The target was the T9SS type A sorting domain-containing protein from Chitinophagaceae, possibly a single domain of it.

Target sequence: MINEVLVNPDPFTNAFTLEINCNQNLHAIVRLINAEDRIVKLFSWYLLKGANITSIEDISSTVGGKCRLDVINQDGTLLHTIDVTQSN

Starting nanobody, numbered sequentially along the chain: QVQLVESGGGLVQAGGSLRLSCAASGRTFSLYMMGWFRQAQGKEREFVATINLDDGFTYYTNSVKGRFTISRDDATNTVYLQMNSLKPEDTAIYYCAAVDPRGRPIPLTPSGFDYWGQGTQVTVSS

In silico complex, binder last:
């Protein structure tokens, strides 16, 4: 399914490059949850086999700290999750 | 150009059901995803549900999971939102939205969608 999820930079300030590597085509929902447990980014992404790369921008920096980036399928099953750190 | 027309809104008692329809016309053959947003008085327009038109992938905001179902009729280019177990907090103007194909993420926010209907009012009384 999902081979790896990479975020650069980590720590990030208000943006990062997201790379998702997968072994098959699949629809996913990606969400970024901030240190206050609030979803601050939520998007739909049809992932193609191989590397999928995008920029995530305009991320609120008011709280900073440990964030979680989740990749989930249509029934809410968690396919992958990573911790990433936001600098103030 | 794509045009979206919502229908099916109205007044309903809490616990009741409504079915919203969104008919798409124009250059609809290339549409990638359609969905529903809603805007309560004094609040920002928020995501409710989406469906990908090529494979039927669906996703719902947490507050409506288990109560709302998005579906489509391929023959008529119509998308539906079946709303069951309605609550007063579901009161809002409901907007249909659609987006063209792209090979990148689609934010589930108003800025992520290209085409919009005029909205249909849903009012849930207690």
């Amino acid at each position: 399914m999902i081979n790896e999820v990479l975020v650069n930079p980590d720590p990030f300030t208000n943006a990062f490059t997201l790379e998702i590597n997968c072994n098959q085509n699949l629809h996913a929902i990606v969400r970024l949850i901030n240190a206050e447990d609030r979803i601050v980014k939520l998007f739909s992404w049809y992932l193609l086999k191989g590397a999928n790369i995008t920029s995530i921008e305009d991320i609120s920096s008011t709280v900073g700290g440990k964030c979680r980036l989740d990749v989930i399928n249509q029934d809410g099953t968690l396919l992958h999750t990573i911790d990433v750190t936001q600098s103030n | 150009q794509v045009q979206l027309v919502e229908s099916g809104g109205g007044l309903v008692q809490a616990g009741g059901s409504l079915r919203l329809s969104c008919a798409a016309s124009g250059r609809t053959f290339s549409l990638y995803m359609m969905g529903w947003f809603r805007q309560a008085q004094g609040k920002e327009r928020e995501f409710v549900a989406t469906i990908n038109l090529d494979d039927g992938f669906t996703y719902y905001t947490n507050s409506v999971k288990g109560r709302f179902t998005i579906s489509r009729d391929d023959a008529t280019n119509t998308v539906y939102l079946q709303m069951n177990s309605l609550k007063p907090e579901d009161t809002a103007i409901y907007y249909c939205a659609a987006v063209d194909p792209r090979g990148r993420p689609i934010p589930l926010t108003p800025s992520g969608f290209d085409y919009w209907g005029q909205g249909t009012q849903v009012t849930v009384s207690s």

All structures and binding effects described here were predicted by computation, and none was measured.

The first variant, I106->M in the binder's CDR3, underperformed the starting sequence by a wide margin in silico. I106 had formed a backbone-to-backbone hydrogen bond with target S44, and the variant could not be placed reliably on the target. Methionine can make the same bond, so this contact did not explain the loss.

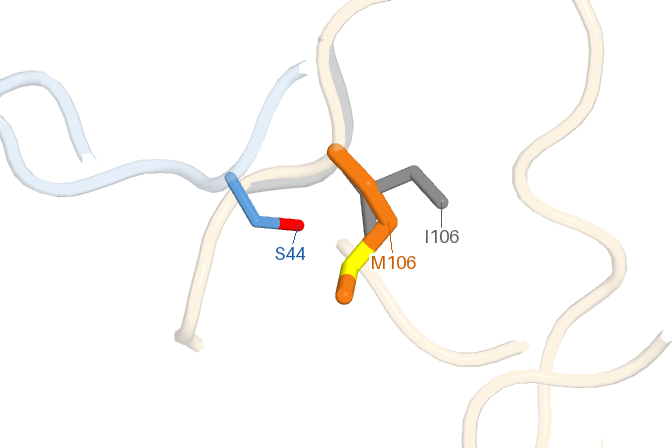
I106->M beside target S44, with the old side chain gray, the new one orange and target residues blue. Here and below, any dashes link polar atoms that lie close in one sampled model; the discussion ignores those that don't recur across predictions.

Combining P105->F with I106->M was computed to be strongly unfavorable. P105 had rested against target F43, W45 and T54, but the variant yielded no dependable complex. Since I106->M alone had done the same, the effect of the phenylalanine remained unknown.

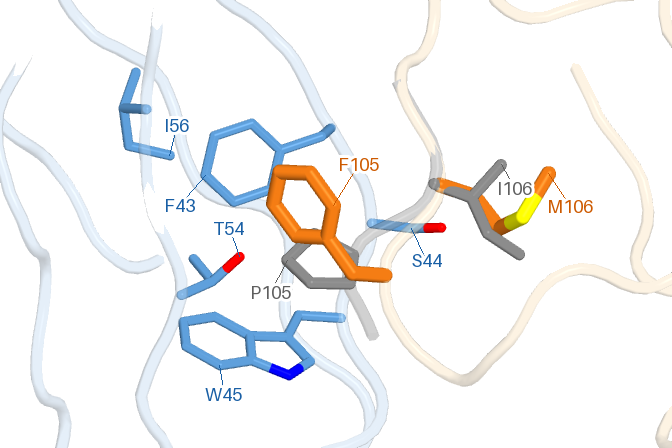
P105->F and I106->M with target F43, S44, W45, T54 and I56.

For I106->T, the predicted effect was neutral, and the parent sequence was kept. The backbone bond to target S44 persisted. Threonine, like isoleucine and unlike methionine, branches at the beta carbon, which may favor the extended backbone needed to pair with a target strand.

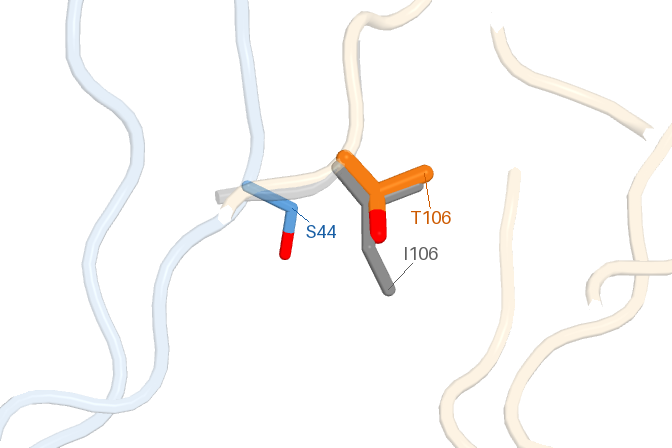
I106->T with target S44.

The variant with Y59->L and L108->A was expected to be a much weaker binder. In the parent sequence, Y59 of CDR2 lay against target I29, L42 and I72, while L108 touched target L42 and F43 and bonded to the L42 backbone. No reliable binding mode emerged. Both swaps removed bulk from a hydrophobic patch, and their effects could not be separated.

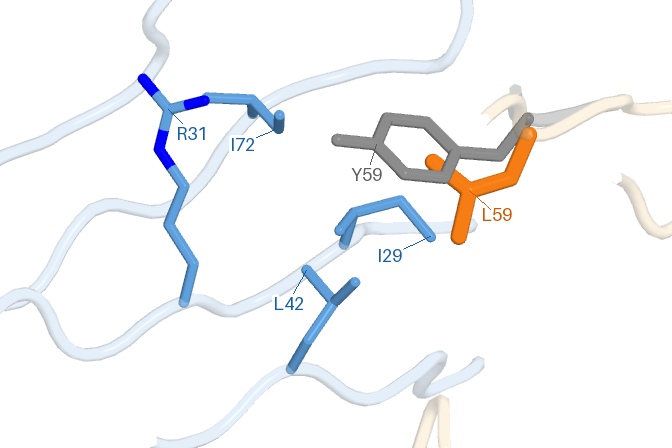
Y59->L, laid onto the earlier design's pose, with target I29, R31, L42 and I72.

F57->L in CDR2 underperformed in silico. The phenylalanine had spanned target H27, A28, I29, N73 and Q74, whereas leucine reached only Q74. Hydrophobicity alone apparently could not replace a broad, flat ring.

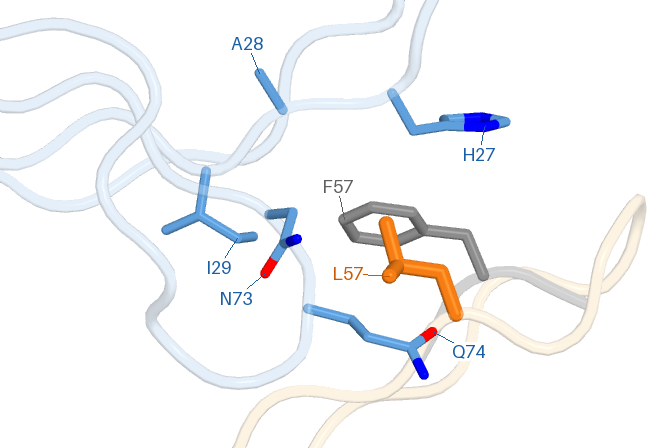
F57->L with target H27, A28, I29, N73 and Q74.

Together, T58->K and Y59->T had a negative predicted effect. Binder position 58 only grazed target Q74 before and after. Threonine at 59 retained target I29 but lost L42 and I72, although framework residue F47 of the binder now met L42. The shorter reach at 59 was a plausible cause, but was not isolated.

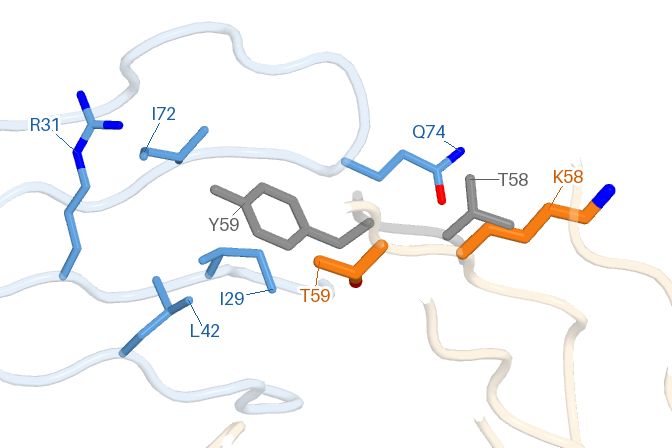
Y59->T and T58->K with target I29, R31, L42, I72 and Q74.

D54->Y paired with Y59->M was computed to be unfavorable. Binder D54 had no consistent contact, and tyrosine merely brushed target H27 and Y46. Methionine at 59 kept only target I29 of the three former partners, and binder M33 lost its contact with target S44.

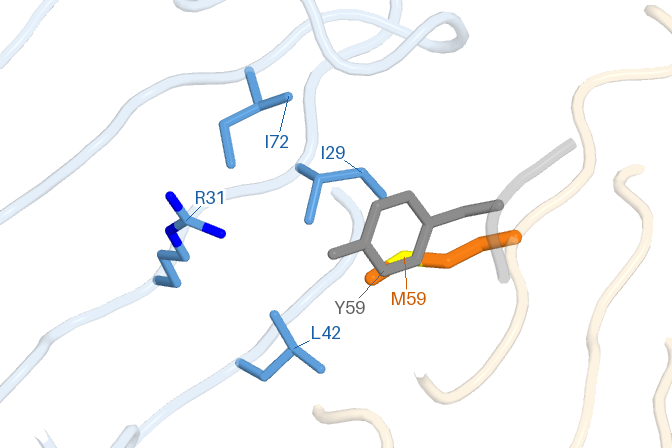
Y59->M with target I29, R31, L42 and I72.

F57->R was expected to give a weaker binder. Like leucine, arginine retained only target Q74, suggesting that a long, charged chain was no substitute for the ring over H27, A28 and I29.

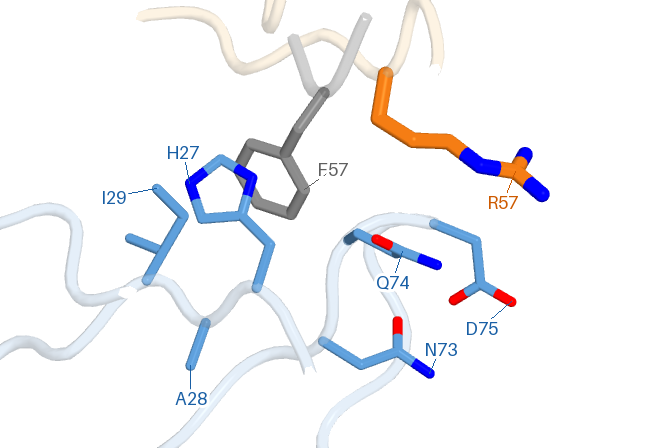
F57->R with target H27, A28, I29, N73, Q74 and D75.

The variant carrying D55->T and P107->E greatly outperformed in silico and became the parent sequence. Threonine preserved the aspartate's hydrogen bond to target H27 and added packing against target Y46. P107 had only skimmed target L42 and F43, whereas glutamate formed a salt bridge with target K41 and lay against F43. Either the charge pair or the added packing could have driven the gain, as neither swap was tested alone.

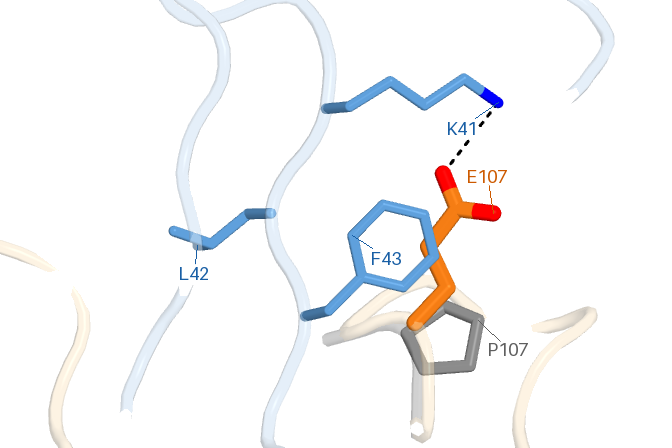
P107->E with target K41, L42 and F43.

The predicted effect of M33->E in CDR1 was positive, and this swap joined T55 and E107 in the parent sequence. Methionine had simply rested against target S44, while glutamate formed a hydrogen bond with it. A carboxylate probably suited the small, polar serine better than a nonpolar chain did.

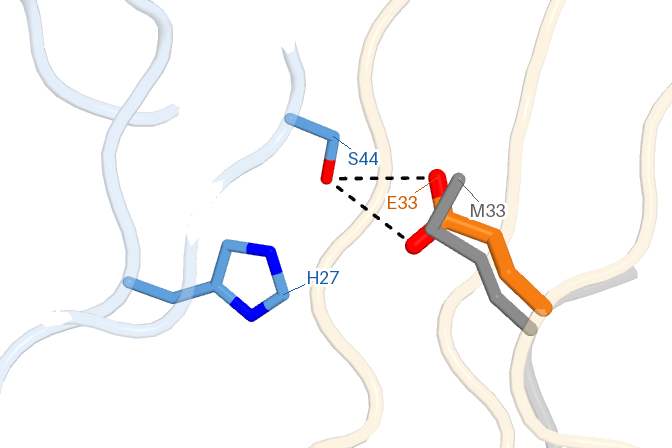
M33->E with target H27 and S44.

F57->N with L108->Y was computed to be highly unfavorable. Asparagine hydrogen-bonded to target Q74 but gave up H27, A28 and I29. Tyrosine kept the backbone bond and packing with target L42 and extended to I29 and S44, and binder Y59 also gained L42. However, binder T55 lost target H27 and Y46, and binder T58 lost a hydrogen bond that it made to Q74 in the parent sequence. The new contacts apparently did not offset the disruption of CDR2.

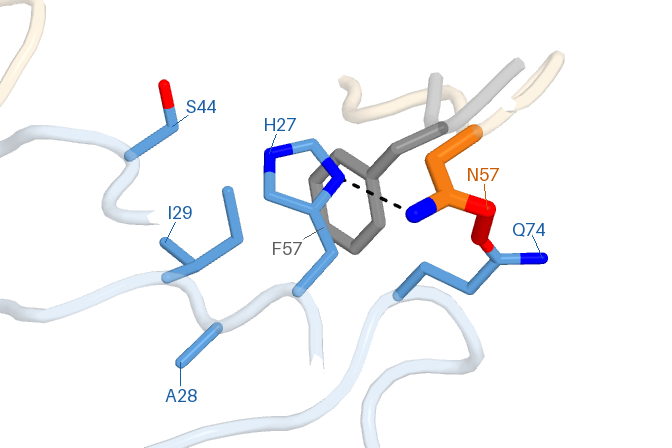
F57->N with target H27, A28, I29, S44 and Q74.

With Y59->Q and I106->Y, the nanobody was expected to be a far weaker binder. The parent sequence had Y59 on target I29 and I72 and I106 bonded to target S44, but the variant had no trustworthy placement. Either the polar chain at 59 or the bulky ring at 106 may have been responsible.

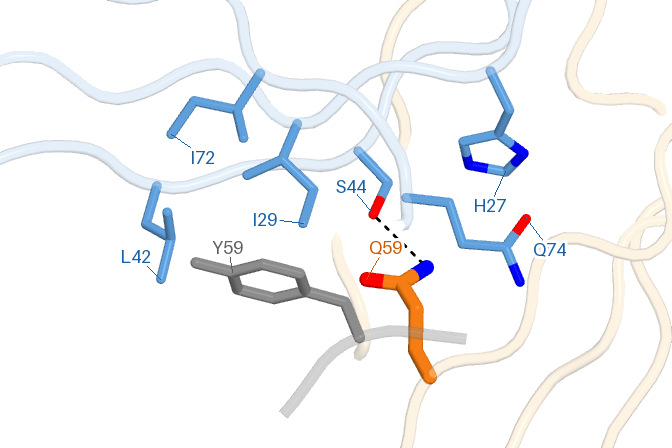
Y59->Q with target H27, I29, L42, S44, I72 and Q74.

On its own, Y59->M underperformed heavily in silico. Methionine held target I29 but not I72, and binder E33 lost its hydrogen bond to target S44. The rigid tyrosine ring probably bridged the two isoleucines and steadied nearby contacts in a way that a flexible chain could not.

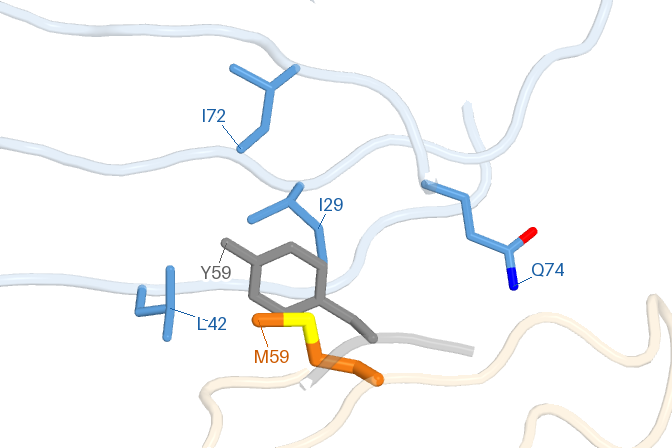
Y59->M with target I29, L42, I72 and Q74.

I106->P plus L108->F had a large negative predicted effect. Proline, which has no backbone amide hydrogen, lost the bond to target S44 and only brushed F43. Phenylalanine kept the backbone bond to target L42 and spread over I29, L42, F43 and S44. Other contacts appeared, including a salt bridge from binder R104 to target E57, but binder E33, P105 and E107 lost target S44, T54 and F43, respectively. Broken strand pairing was a likely contributor, though the swaps were not separated.

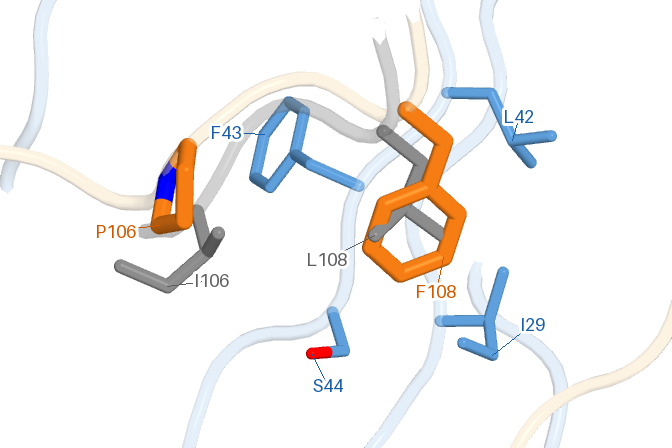
L108->F and I106->P with target I29, L42, F43 and S44.

F57->L combined with I106->T was computed to be very unfavorable. Threonine again preserved the backbone bond to target S44, while leucine kept target H27 and Q74 but lost A28 and I29. Binder T58 lost its bond to Q74, and binder Y59 traded target I72 for L42. The earlier single swaps pointed to leucine as the likelier cause, although they were made in a different parent sequence.

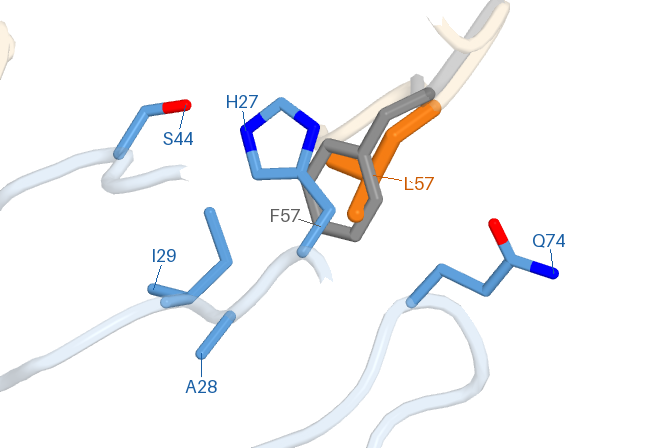
F57->L with target H27, A28, I29, S44 and Q74.

The T55->S and F57->P variant was expected to be a much weaker binder. Serine, lacking threonine's methyl group, held neither target H27 nor Y46. Proline touched target H27 and Q74 but not A28 or I29, and may also have distorted the loop. Binder T58 and Y59 changed contacts as in the preceding variant.

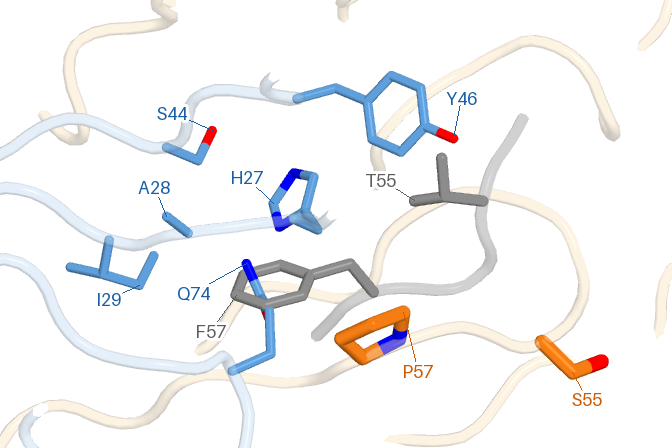
F57->P and T55->S with target H27, A28, I29, S44, Y46 and Q74.

N52->K in CDR2 performed on a par with the parent sequence in silico and was not carried forward. Both side chains lay against target H27. Binder G103 gained a backbone hydrogen bond to target W45 and binder L108 reached target S44, while binder T55 lost H27 and Y46 and binder F57 lost A28. These changes may have cancelled out.

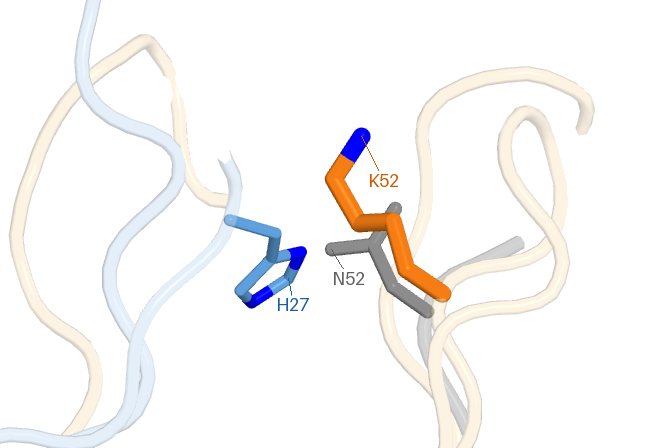
N52->K with target H27.

For F57->V, the predicted effect was strongly negative. Valine retained target H27 and Q74 but fell short of A28 and I29. Binder T58 lost its bond to Q74, although binder Y59 gained target L42. As with every other replacement at 57, part of the surface under the ring lost this contact.

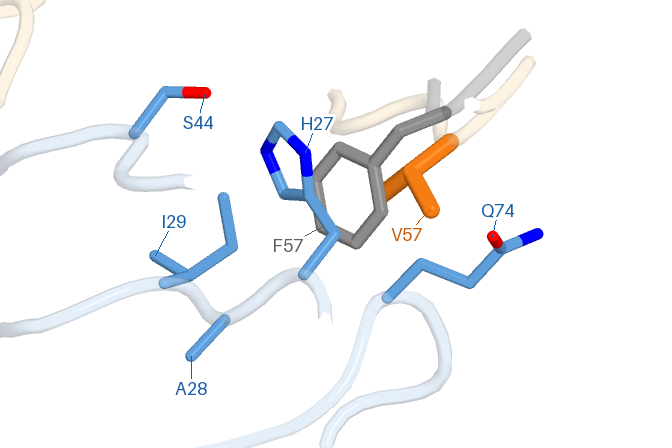
F57->V with target H27, A28, I29, S44 and Q74.

Repeated in the updated parent sequence, I106->M was computed to be strongly unfavorable. This time the backbone bond to target S44 survived, and only the bond from binder T58 to target Q74 disappeared. The contacts did not account for so large a loss, though it was consistent with a preference for beta branching.

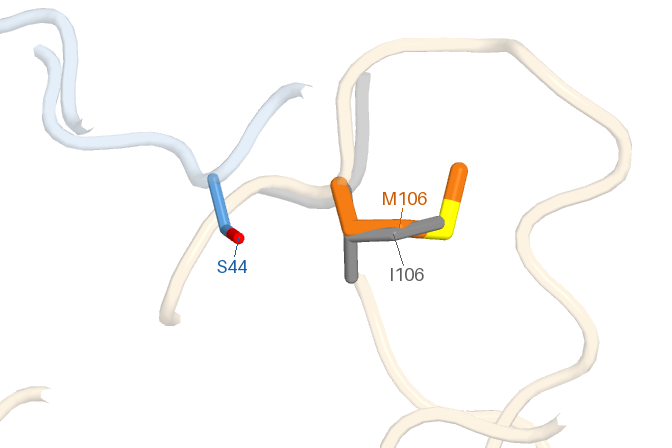
I106->M with target S44.

The best design carried M33->E, D55->T and P107->E. It had a confidently modelled interface and was expected to be a much stronger binder than the starting nanobody.

Final sequence: QVQLVESGGGLVQAGGSLRLSCAASGRTFSLYEMGWFRQAQGKEREFVATINLDTGFTYYTNSVKGRFTISRDDATNTVYLQMNSLKPEDTAIYYCAAVDPRGRPIELTPSGFDYWGQGTQVTVSS

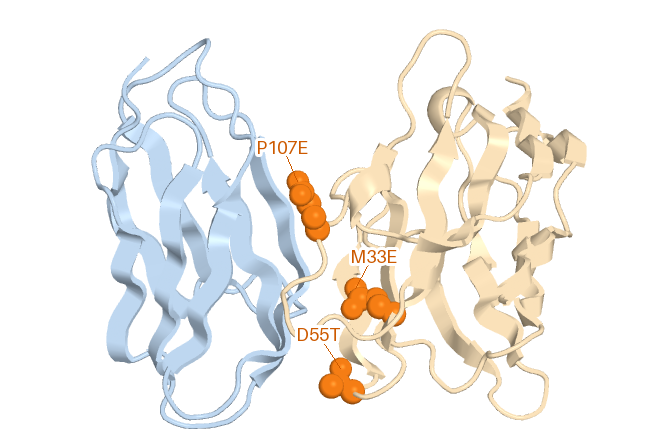
The final complex, with the target pale blue, the binder pale orange and the side chains that differ from the start as orange spheres.

The predictions favored a binder that paired its CDR3 backbone with the target strand, through residue 106 to target S44 and residue 108 to target L42. Position 106 was best served by a beta-branched side chain, with isoleucine retained and threonine tolerated as a single swap. In CDR2, the favored residues were aromatic: F57 across target H27, A28, I29 and Q74, and Y59 over target I29 and I72. Around this core, the predictions favored glutamate at 33 for target S44 and, as a pair, glutamate at 107 for target K41 and threonine at 55 for target H27 and Y46. Binder P105 on target F43, W45 and T54, and T58 bonded to target Q74, completed the main contacts, while position 52 accepted asparagine or lysine.

The predictions argued against non-aromatic replacements at 57 or 59 and against methionine at 106. Proline or tyrosine at 106, and larger or smaller residues at 108, appeared only in unfavorable double swaps and so warranted caution. Added contacts brought no predicted benefit in variants that also lost the aromatic packing or the strand pairing.